User: How can a nanobody grip a site where exposed aromatic rings lie among small side chains and positive charges? The target is the sulfur carrier protein ThiS.

Target sequence: MNHALPPDPPRATVTLGGEPHPLLPGDTLAALLQRLGHAPEAVATAVNGAFVARALRDSHVLRDGDQVHCFKPIVGG

Starting nanobody: DVQLVESGGGLVHPGGSLRLSCAASGRTSSIFAVGWFRQAPGKDREFVAAILVGSGGTYYADSVQGRFTISRDNDKNSVYLQMNSLKPEDTAVYYCAAELDDDDVSESGEAVYWGRGTQVTVSS

The predicted pose of the binder on its target:
């Protein structure tokens, strides 16, 4: 670990369905979905042009500029 | 575990239509979702459309909404992408991908499977 890093820029974001969405430090895809209130077993997700399987969401760290899509089976139902 | 084969690509003029097919074989009862992704030369791969197998829910990238329709054949292990009103910016290799249900992911670790891609070219 380097000891003196420059100050970070403003909070990192992803796109969620094409709209900017802020990230928390160290956000995983699972943490983002939990914050959005999505039932994890009922949705599929893609990041940067690839599905991220439900079992891998806890280990998938999101980064600034990632393109996220969340596919819910029935909205408003 | 799951094999995916895309077909239906080709050359078409702007405004034309193509129908892509994704034929799945192997452990197809384990599939949770099927999607189409595309990659144009020099660009990152991007999401196009997806269908959830259980609910039948469909989802589209903004750039294709209203022009593309994803569907699934209940009697076959096939998913289709009907592409209408094609534009030059739709030119790409189109890949089919499948995500397996969590309960069916094996110890060998593969949860997402890809086809080899089919070329779509929209040009005057």
């Amino acid at each position: 670990m380097n000891h003196a890093l420059p100050p970070d820029p403003p909070r990192a974001t992803v796109t969620l369905g094409g709209e900017p969405h802020p990230l928390l430090p160290g956000d995983t895809l699972a943490a983002l979905l939990q914050r959005l209130g999505h039932a994890p077993e009922a949705v599929a997700t893609a990041v940067n042009g690839a599905f991220v399987a439900r079992a891998l969401r806890d280990s998938h760290v999101l980064r600034d500029g990632d393109q996220v899509h969340c596919f819910k089976p029935i909205v408003g139902g | 575990d799951v094999q995916l084969v895309e077909s239906g690509g080709g050359l078409v003029h702007p405004g034309g239509s193509l129908r892509l097919s994704c034929a799945a074989s192997g452990r197809t009862s384990s599939i949770f979702a099927v999607g189409w992704f595309r990659q144009a030369p020099g660009k990152d791969r991007e999401f196009v459309a997806a269908i959830l197998v259980g609910s039948g829910g469909t989802y589209y990238a903004d750039s294709v909404q209203g022009r593309f329709t994803i569907s699934r054949d209940n009697d076959k292990n096939s998913v289709y992408l009907q592409m209408n009103s094609l534009k030059p910016e739709d030119t790409a290799v189109y890949y089919c991908a499948a995500e397996l249900d969590d309960d069916d992911v094996s110890e060998s670790g593969e949860a997402v499977y890809w086809g080899r891609g089919t070329q779509v070219t929209v040009s005057s």

Reply: It has to cover the target's Phe51 and Phe71 while accommodating Arg54 and Lys72. Nothing here is made or measured; all structures and binding effects are predictions. Numbering runs sequentially along each chain, without an antibody scheme. Substitutions are always in the binder, and each trial is compared with the parent sequence, the best design so far.

User: Ala33 and Glu99 touch target Phe51, while Glu99 and Asp101 engage target Arg54. Do Ala33 to Pro, Glu99 to Lys and Asp101 to Asn cost us binding?

Reply: Yes, predicted binding falls sharply, and no reliable complex emerges. Removing acids and adding a positive charge near Arg54 may be responsible, though proline could also distort CDR1.

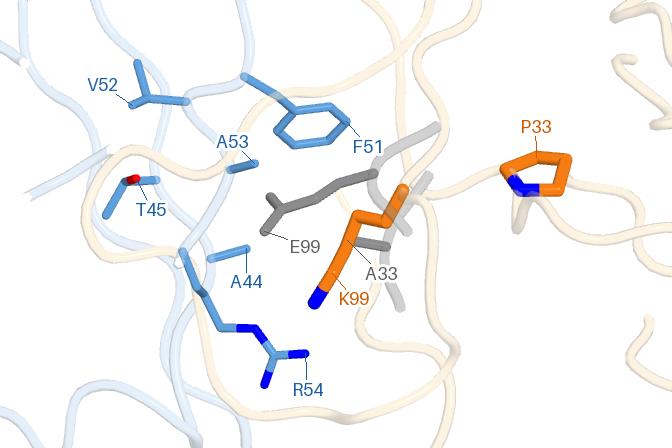
Glu99 to Lys and Ala33 to Pro near target Phe51 and Arg54, overlaid on the parent pose, with old side chains gray, new ones orange and target residues blue. Each close-up shows one of several predicted models, with close polar atoms joined by dashes; the text counts only contacts that most of the models share.

User: Leu52 rests against target Lys72. With Leu52 to Val, Ala33 to Tyr and Glu99 to Ile, is the complex more or less stable?

Reply: Much less stable in the prediction, with no dependable pose. Tyrosine may crowd Phe51, but the substitutions cannot be judged separately.

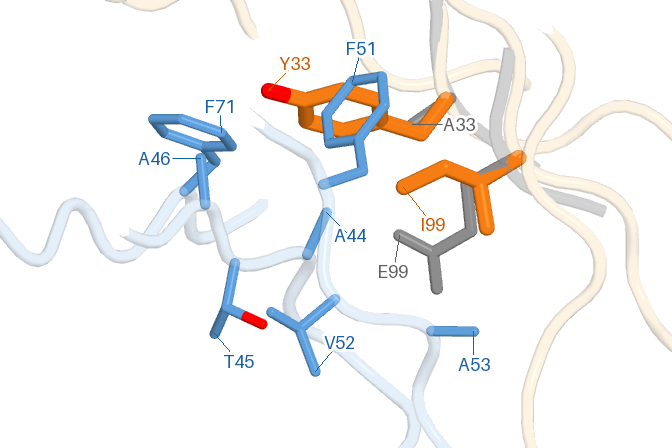
Glu99 to Ile and Ala33 to Tyr near target Phe51 and Phe71, overlaid on the parent pose.

User: Binder Ala50 touches target Phe71, Tyr59 contacts Phe71 and the Lys72 backbone, and Ala97 touches Phe51. Do Ala50 to Gly, Tyr59 to His and Ala97 to Pro damage the interface?

Reply: No, predicted binding benefits, and this becomes the parent sequence. His59 hydrogen-bonds to target His69 and lies against Cys70 and Phe71. Pro97 keeps the Phe51 contact, while Gly50 only grazes Phe71. Glu99 gains a salt bridge to Arg54, and Asp102 loses a backbone bond to target Ala55. The new polar contacts may help, but no single substitution earns the credit.

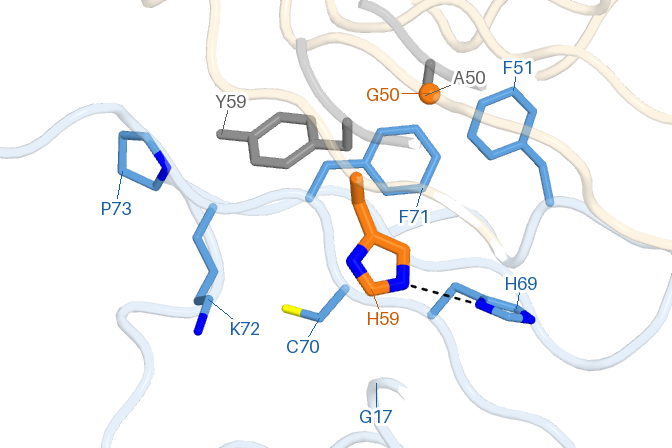
Tyr59 to His and Ala50 to Gly beside target His69 and Phe71.

User: Leu52 now nestles among target Ala44, Phe71, Lys72 and Pro73, and Asp102 pairs with Arg54. Is there a price for Leu52 to Phe, His59 to Tyr and Asp102 to Ser?

Reply: Yes, a large predicted loss, with no trustworthy pose. Phenylalanine may overfill leucine's space, although polar contacts change too.

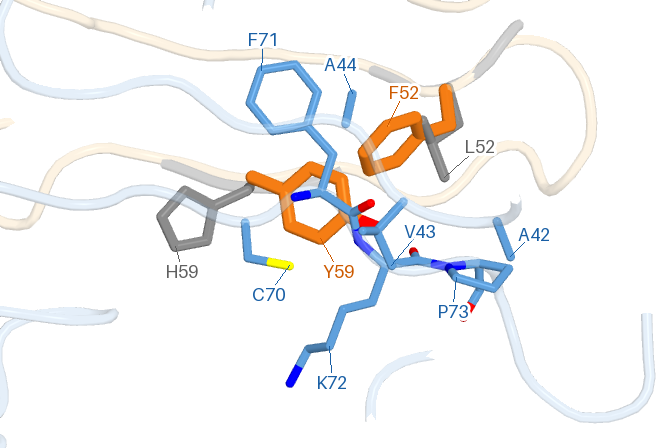
Leu52 to Phe and His59 to Tyr near target Ala44 and Phe71, overlaid on the parent pose.

User: Gly50 just brushes target Phe71. How stable is the complex with Gly50 to Asn?

Reply: Far less stable, as modelled, and its arrangement is uncertain. An amide is probably too large or too polar against that ring.

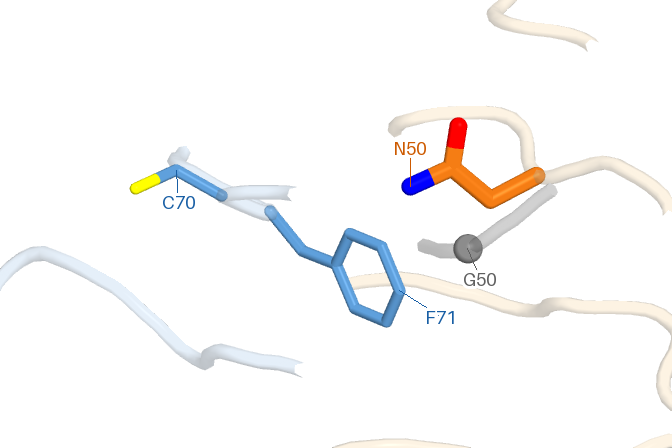
Gly50 to Asn beside target Cys70 and Phe71.

User: Val34 skims target Phe51 and Phe71. Does Val34 to Met, together with Leu52 to Phe and His59 to Tyr, harm the interface?

Reply: Yes, binding likely suffers badly, and no convincing pose forms. The recurring pair at 52 and 59 looks suspect, without clearing methionine.

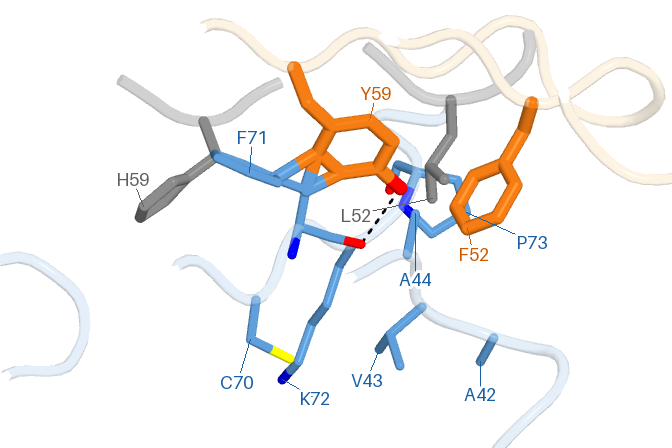
Leu52 to Phe and His59 to Tyr near target Phe71 and Pro73.

User: Does Gly50 to Phe, a ring where glycine grazes target Phe71, cost binding?

Reply: Yes, heavily in the prediction, leaving no reliable pose. Since polar and nonpolar replacements both fare poorly, size is the likelier problem.

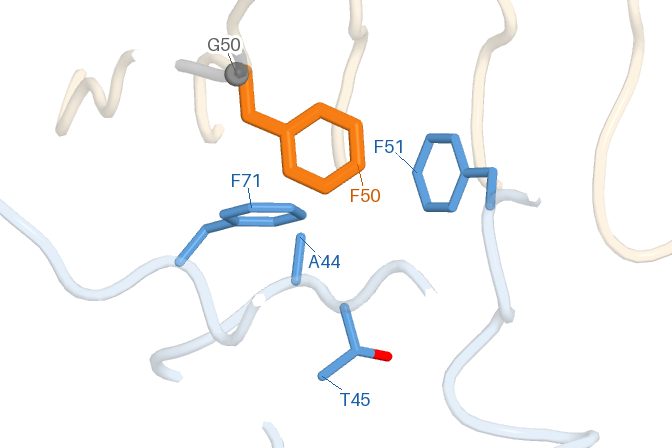
Gly50 to Phe near target Phe51 and Phe71.

User: Asp101 now only grazes target Arg54. Does Asp101 to Gly raise or lower stability?

Reply: Computed stability is about equal, so the parent sequence stays. Glycine makes no lasting contact, and Arg54 loses both binder Phe32 packing and the Glu99 salt bridge. Asp101 seems dispensable here.

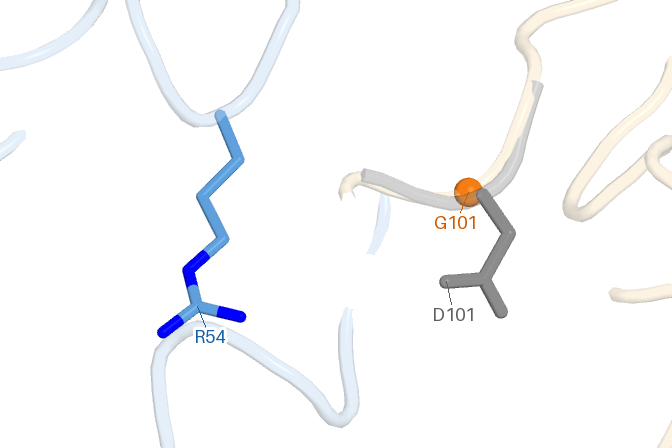
Asp101 to Gly near target Arg54.

User: Ala33 lightly touches both target phenylalanines, Gly57 skims Lys72 and Ile74, and Asp102 pairs with Arg54. Do Ala33 to Phe, Gly57 to Asn and Asp102 to Asn hurt?

Reply: Yes, predicted binding suffers greatly, with no credible pose. Crowding at 33 is again plausible but not isolated.

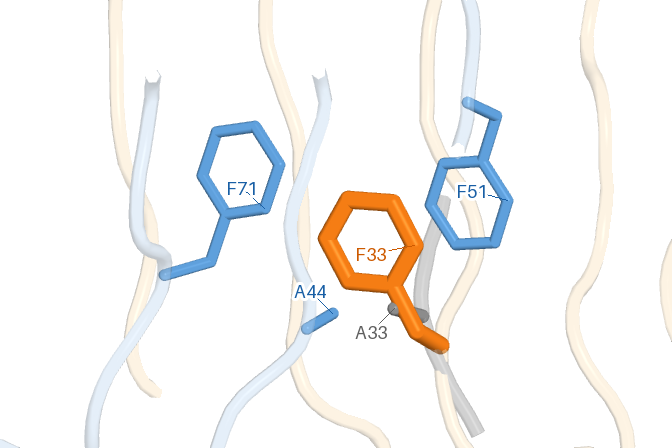
Ala33 to Phe near target Ala44, Phe51 and Phe71.

User: Phe32 covers target Ala42 through Ala44 and Arg54, Gly56 brushes Ile74, and Val112 meets Phe51. Do we lose binding with Phe32 to Val, Gly56 to Glu and Val112 to Ile?

Reply: Yes, the predicted loss is large and the pose unresolved. Valine probably cannot cover what the ring does, though either accompanying substitution may contribute.

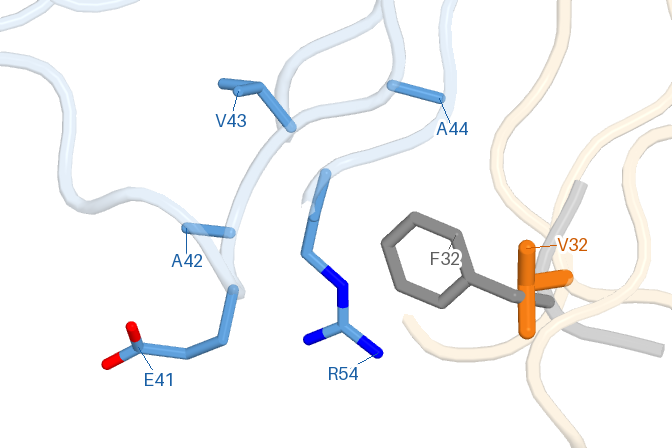
Phe32 to Val near target Val43, Ala44 and Arg54.

User: Ser55 sits against target Pro73. Is the complex more or less stable with Ser55 to Leu?

Reply: About equally stable by prediction, so serine stays. Leucine keeps Pro73 and reaches target Ala42, while the Glu99 salt bridge disappears. There seems to be room here, but little reward.

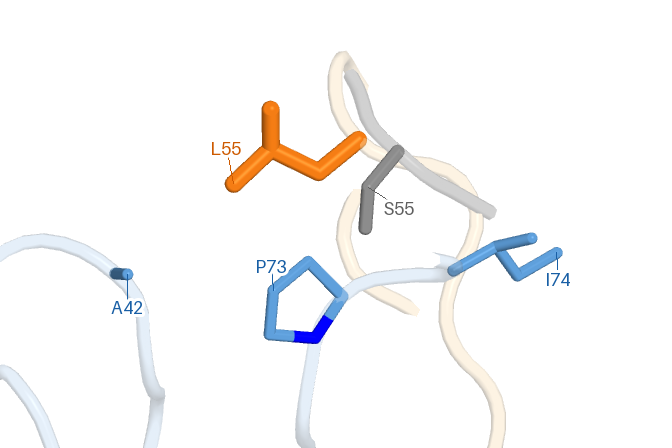
Ser55 to Leu near target Ala42 and Pro73.

User: Does Gly50 to Ala, restoring the methyl beside target Phe71, damage the interface?

Reply: No, binding likely holds, and the parent sequence is unchanged. Alanine presses on Phe71, His59 switches from target His69 to the Lys72 backbone, and the Glu99 salt bridge goes. A methyl apparently fits, so glycine alone is unlikely to explain the earlier gain.

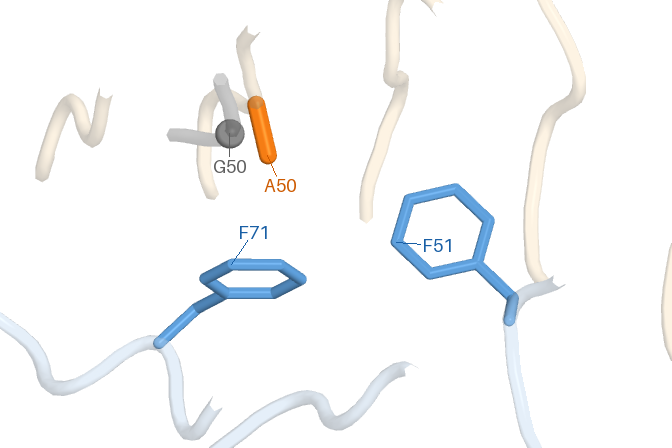
Gly50 to Ala near target Phe51 and Phe71.

User: Gly35 makes only glancing contact with target Phe51. Does Gly35 to Ala cost anything?

Reply: No, it gains predicted binding and joins the parent sequence. The methyl touches both Phe51 and Phe71, probably filling a small hydrophobic gap. The gain comes despite Asp102 leaving Arg54 and approaching the like charge of target Glu41.

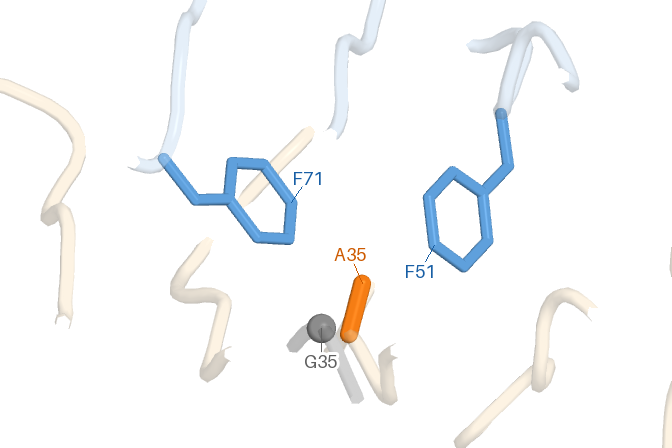
Gly35 to Ala beside target Phe51 and Phe71.

User: His59 hydrogen-bonds to target His69 and lies on Phe71. What does His59 to Phe do to stability?

Reply: The modelled complex is much less stable, with no dependable pose. Phenylalanine lacks the hydrogen-bonding group that both histidine and the original tyrosine offer, which likely matters here.

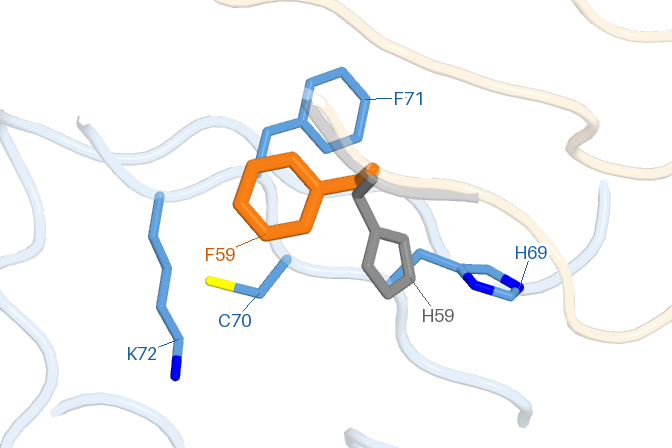
His59 to Phe near target His69 and Phe71, overlaid on the parent pose.

User: Val34 skims the target's two rings, His59 bonds to His69, and Asp102 sits near Glu41. Do Val34 to Glu, His59 to Tyr and Asp102 to Tyr weaken the interface?

Reply: No, predicted binding holds, without displacing the parent sequence. Tyr59 hydrogen-bonds to the target's Gly17 backbone, Tyr102 lies on target Arg54 and Ala55, and Glu34 remains peripheral. Several other Arg54 contacts vanish, perhaps offsetting these. Tyrosine can evidently serve at 59, which casts more suspicion on Leu52 to Phe.

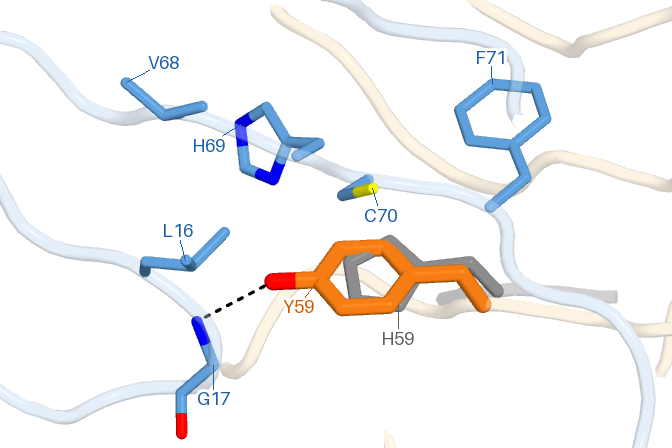
His59 to Tyr near target Gly17, His69 and Phe71.

User: Phe32 covers target Val43, Ala44 and Arg54, Val34 skims the rings, and Ser55 meets Pro73. Do Phe32 to Gln, Val34 to Met and Ser55 to Leu cost binding?

Reply: Yes, predicted binding drops steeply. Gln32 trades the ring's packing for a hydrogen bond to the Val43 backbone, and Arg54 loses its Glu99 salt bridge and its bond to the binder's Leu100 backbone. Met34 and Leu55 keep similar contacts, so the missing ring is the leading suspect.

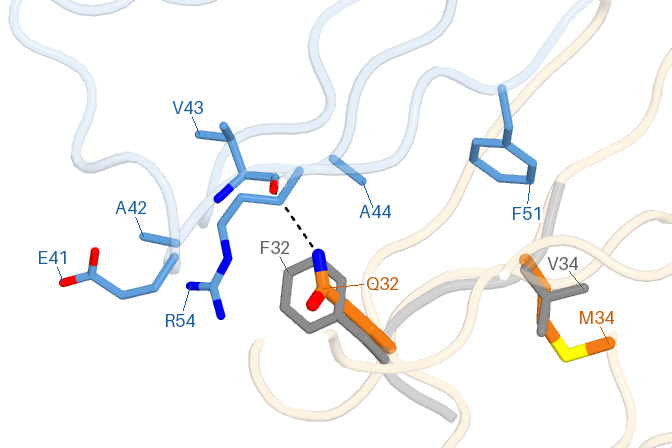
Phe32 to Gln and Val34 to Met near target Val43, Phe51 and Arg54.

User: Gly57 brushes target Lys72 and Ile74. Is the complex more or less stable with Gly57 to Arg?

Reply: Less stable, according to the prediction. Arginine rests on both residues, but binder Leu52 and Ser55 lose target Pro73. Its bulk may shift CDR2, and its charge may suit Lys72 poorly.

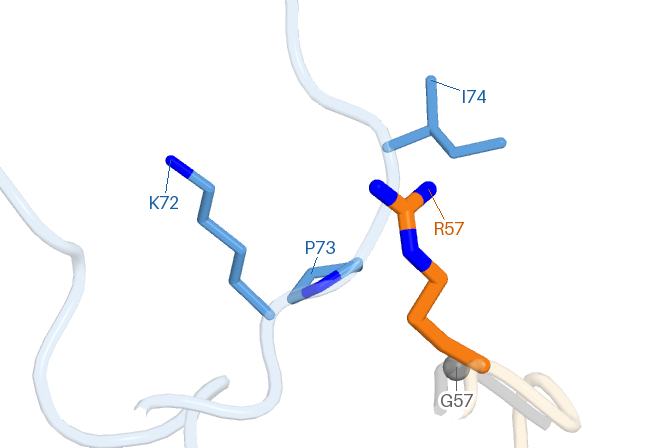
Gly57 to Arg near target Lys72, Pro73 and Ile74.

User: Ala35 touches both target rings, Gly57 skims Ile74, and Glu99 engages Phe51 and Arg54. Do Ala35 to Ile, Gly57 to Thr and Glu99 to Asp damage the interface?

Reply: Yes, binding likely suffers severely, with no reliable pose. Isoleucine may overfill the gap and aspartate may fall short of Arg54, but neither is tried alone.

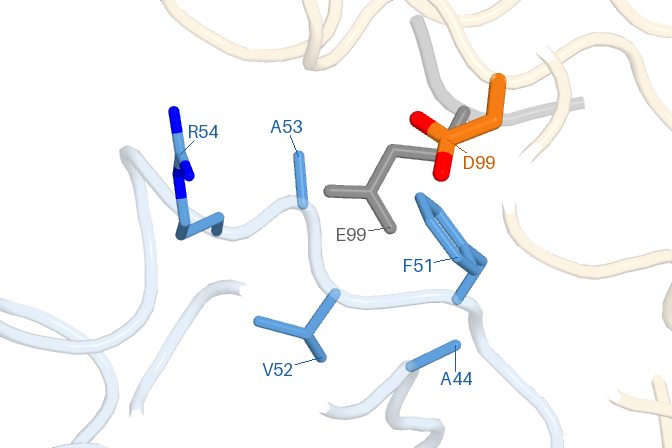
Glu99 to Asp near target Phe51, Ala53 and Arg54.

User: Gly50 grazes target Phe71, Ser55 meets Pro73, and Gly57 brushes Ile74. Do Gly50 to Ala, Ser55 to Gly and Gly57 to Ala cost binding?

Reply: Yes, predicted binding falls. Ala50 meets Phe71 and Ala57 meets Pro73 and Ile74, but Gly55 makes no lasting contact. Binder Ala35 loses Phe71, and Leu52 loses target Ala44. Since Ala50 alone was tolerated earlier, changes at 55 and 57 may be unsettling the loop.

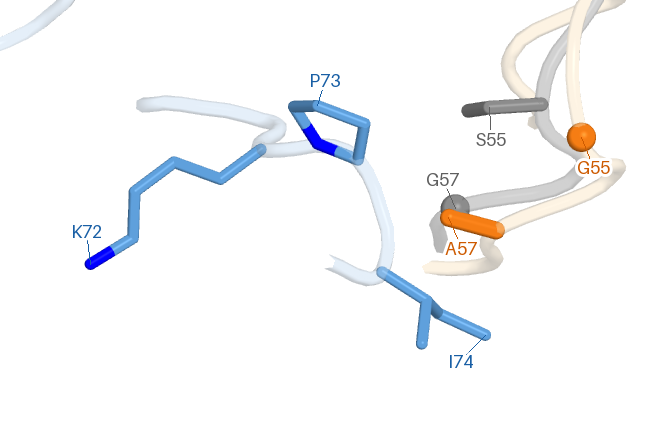
Gly57 to Ala and Ser55 to Gly near target Pro73 and Ile74.

User: Which design is best overall?

Reply: The one carrying Gly35 to Ala, Ala50 to Gly, Tyr59 to His and Ala97 to Pro. Its predicted binding is far better than the start's, and its modelled interface is confident.

Final sequence: DVQLVESGGGLVHPGGSLRLSCAASGRTSSIFAVAWFRQAPGKDREFVAGILVGSGGTHYADSVQGRFTISRDNDKNSVYLQMNSLKPEDTAVYYCPAELDDDDVSESGEAVYWGRGTQVTVSS

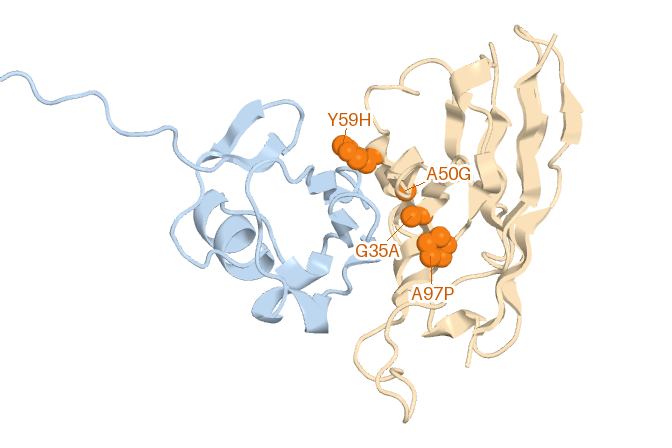
The final complex, with the target pale blue, the binder pale orange and side chains that differ from the start as orange spheres.

User: What does this target want from a binder?

Reply: The predictions favor a close hydrophobic fit over target Phe51 and Phe71: alanine at binder position 35, glycine or alanine at 50, and a ring that can hydrogen-bond at 59. Binder Phe37, Phe47, Pro97 and Val112 complete that surface, and Arg45 bonds to the target's Gly49 backbone, though their individual contributions are untested.

They also favor keeping the binder's Phe32 ring and Glu99 acid by target Arg54, Leu52 against Phe71, and glycine at 57, although the evidence for 32, 52 and 99 comes from combined substitutions. Positions 55, 101 and 102 appear more forgiving. They disfavor anything larger than alanine at 50, phenylalanine at 59, arginine at 57 and, less certainly, bulk at 33, 35 or 52.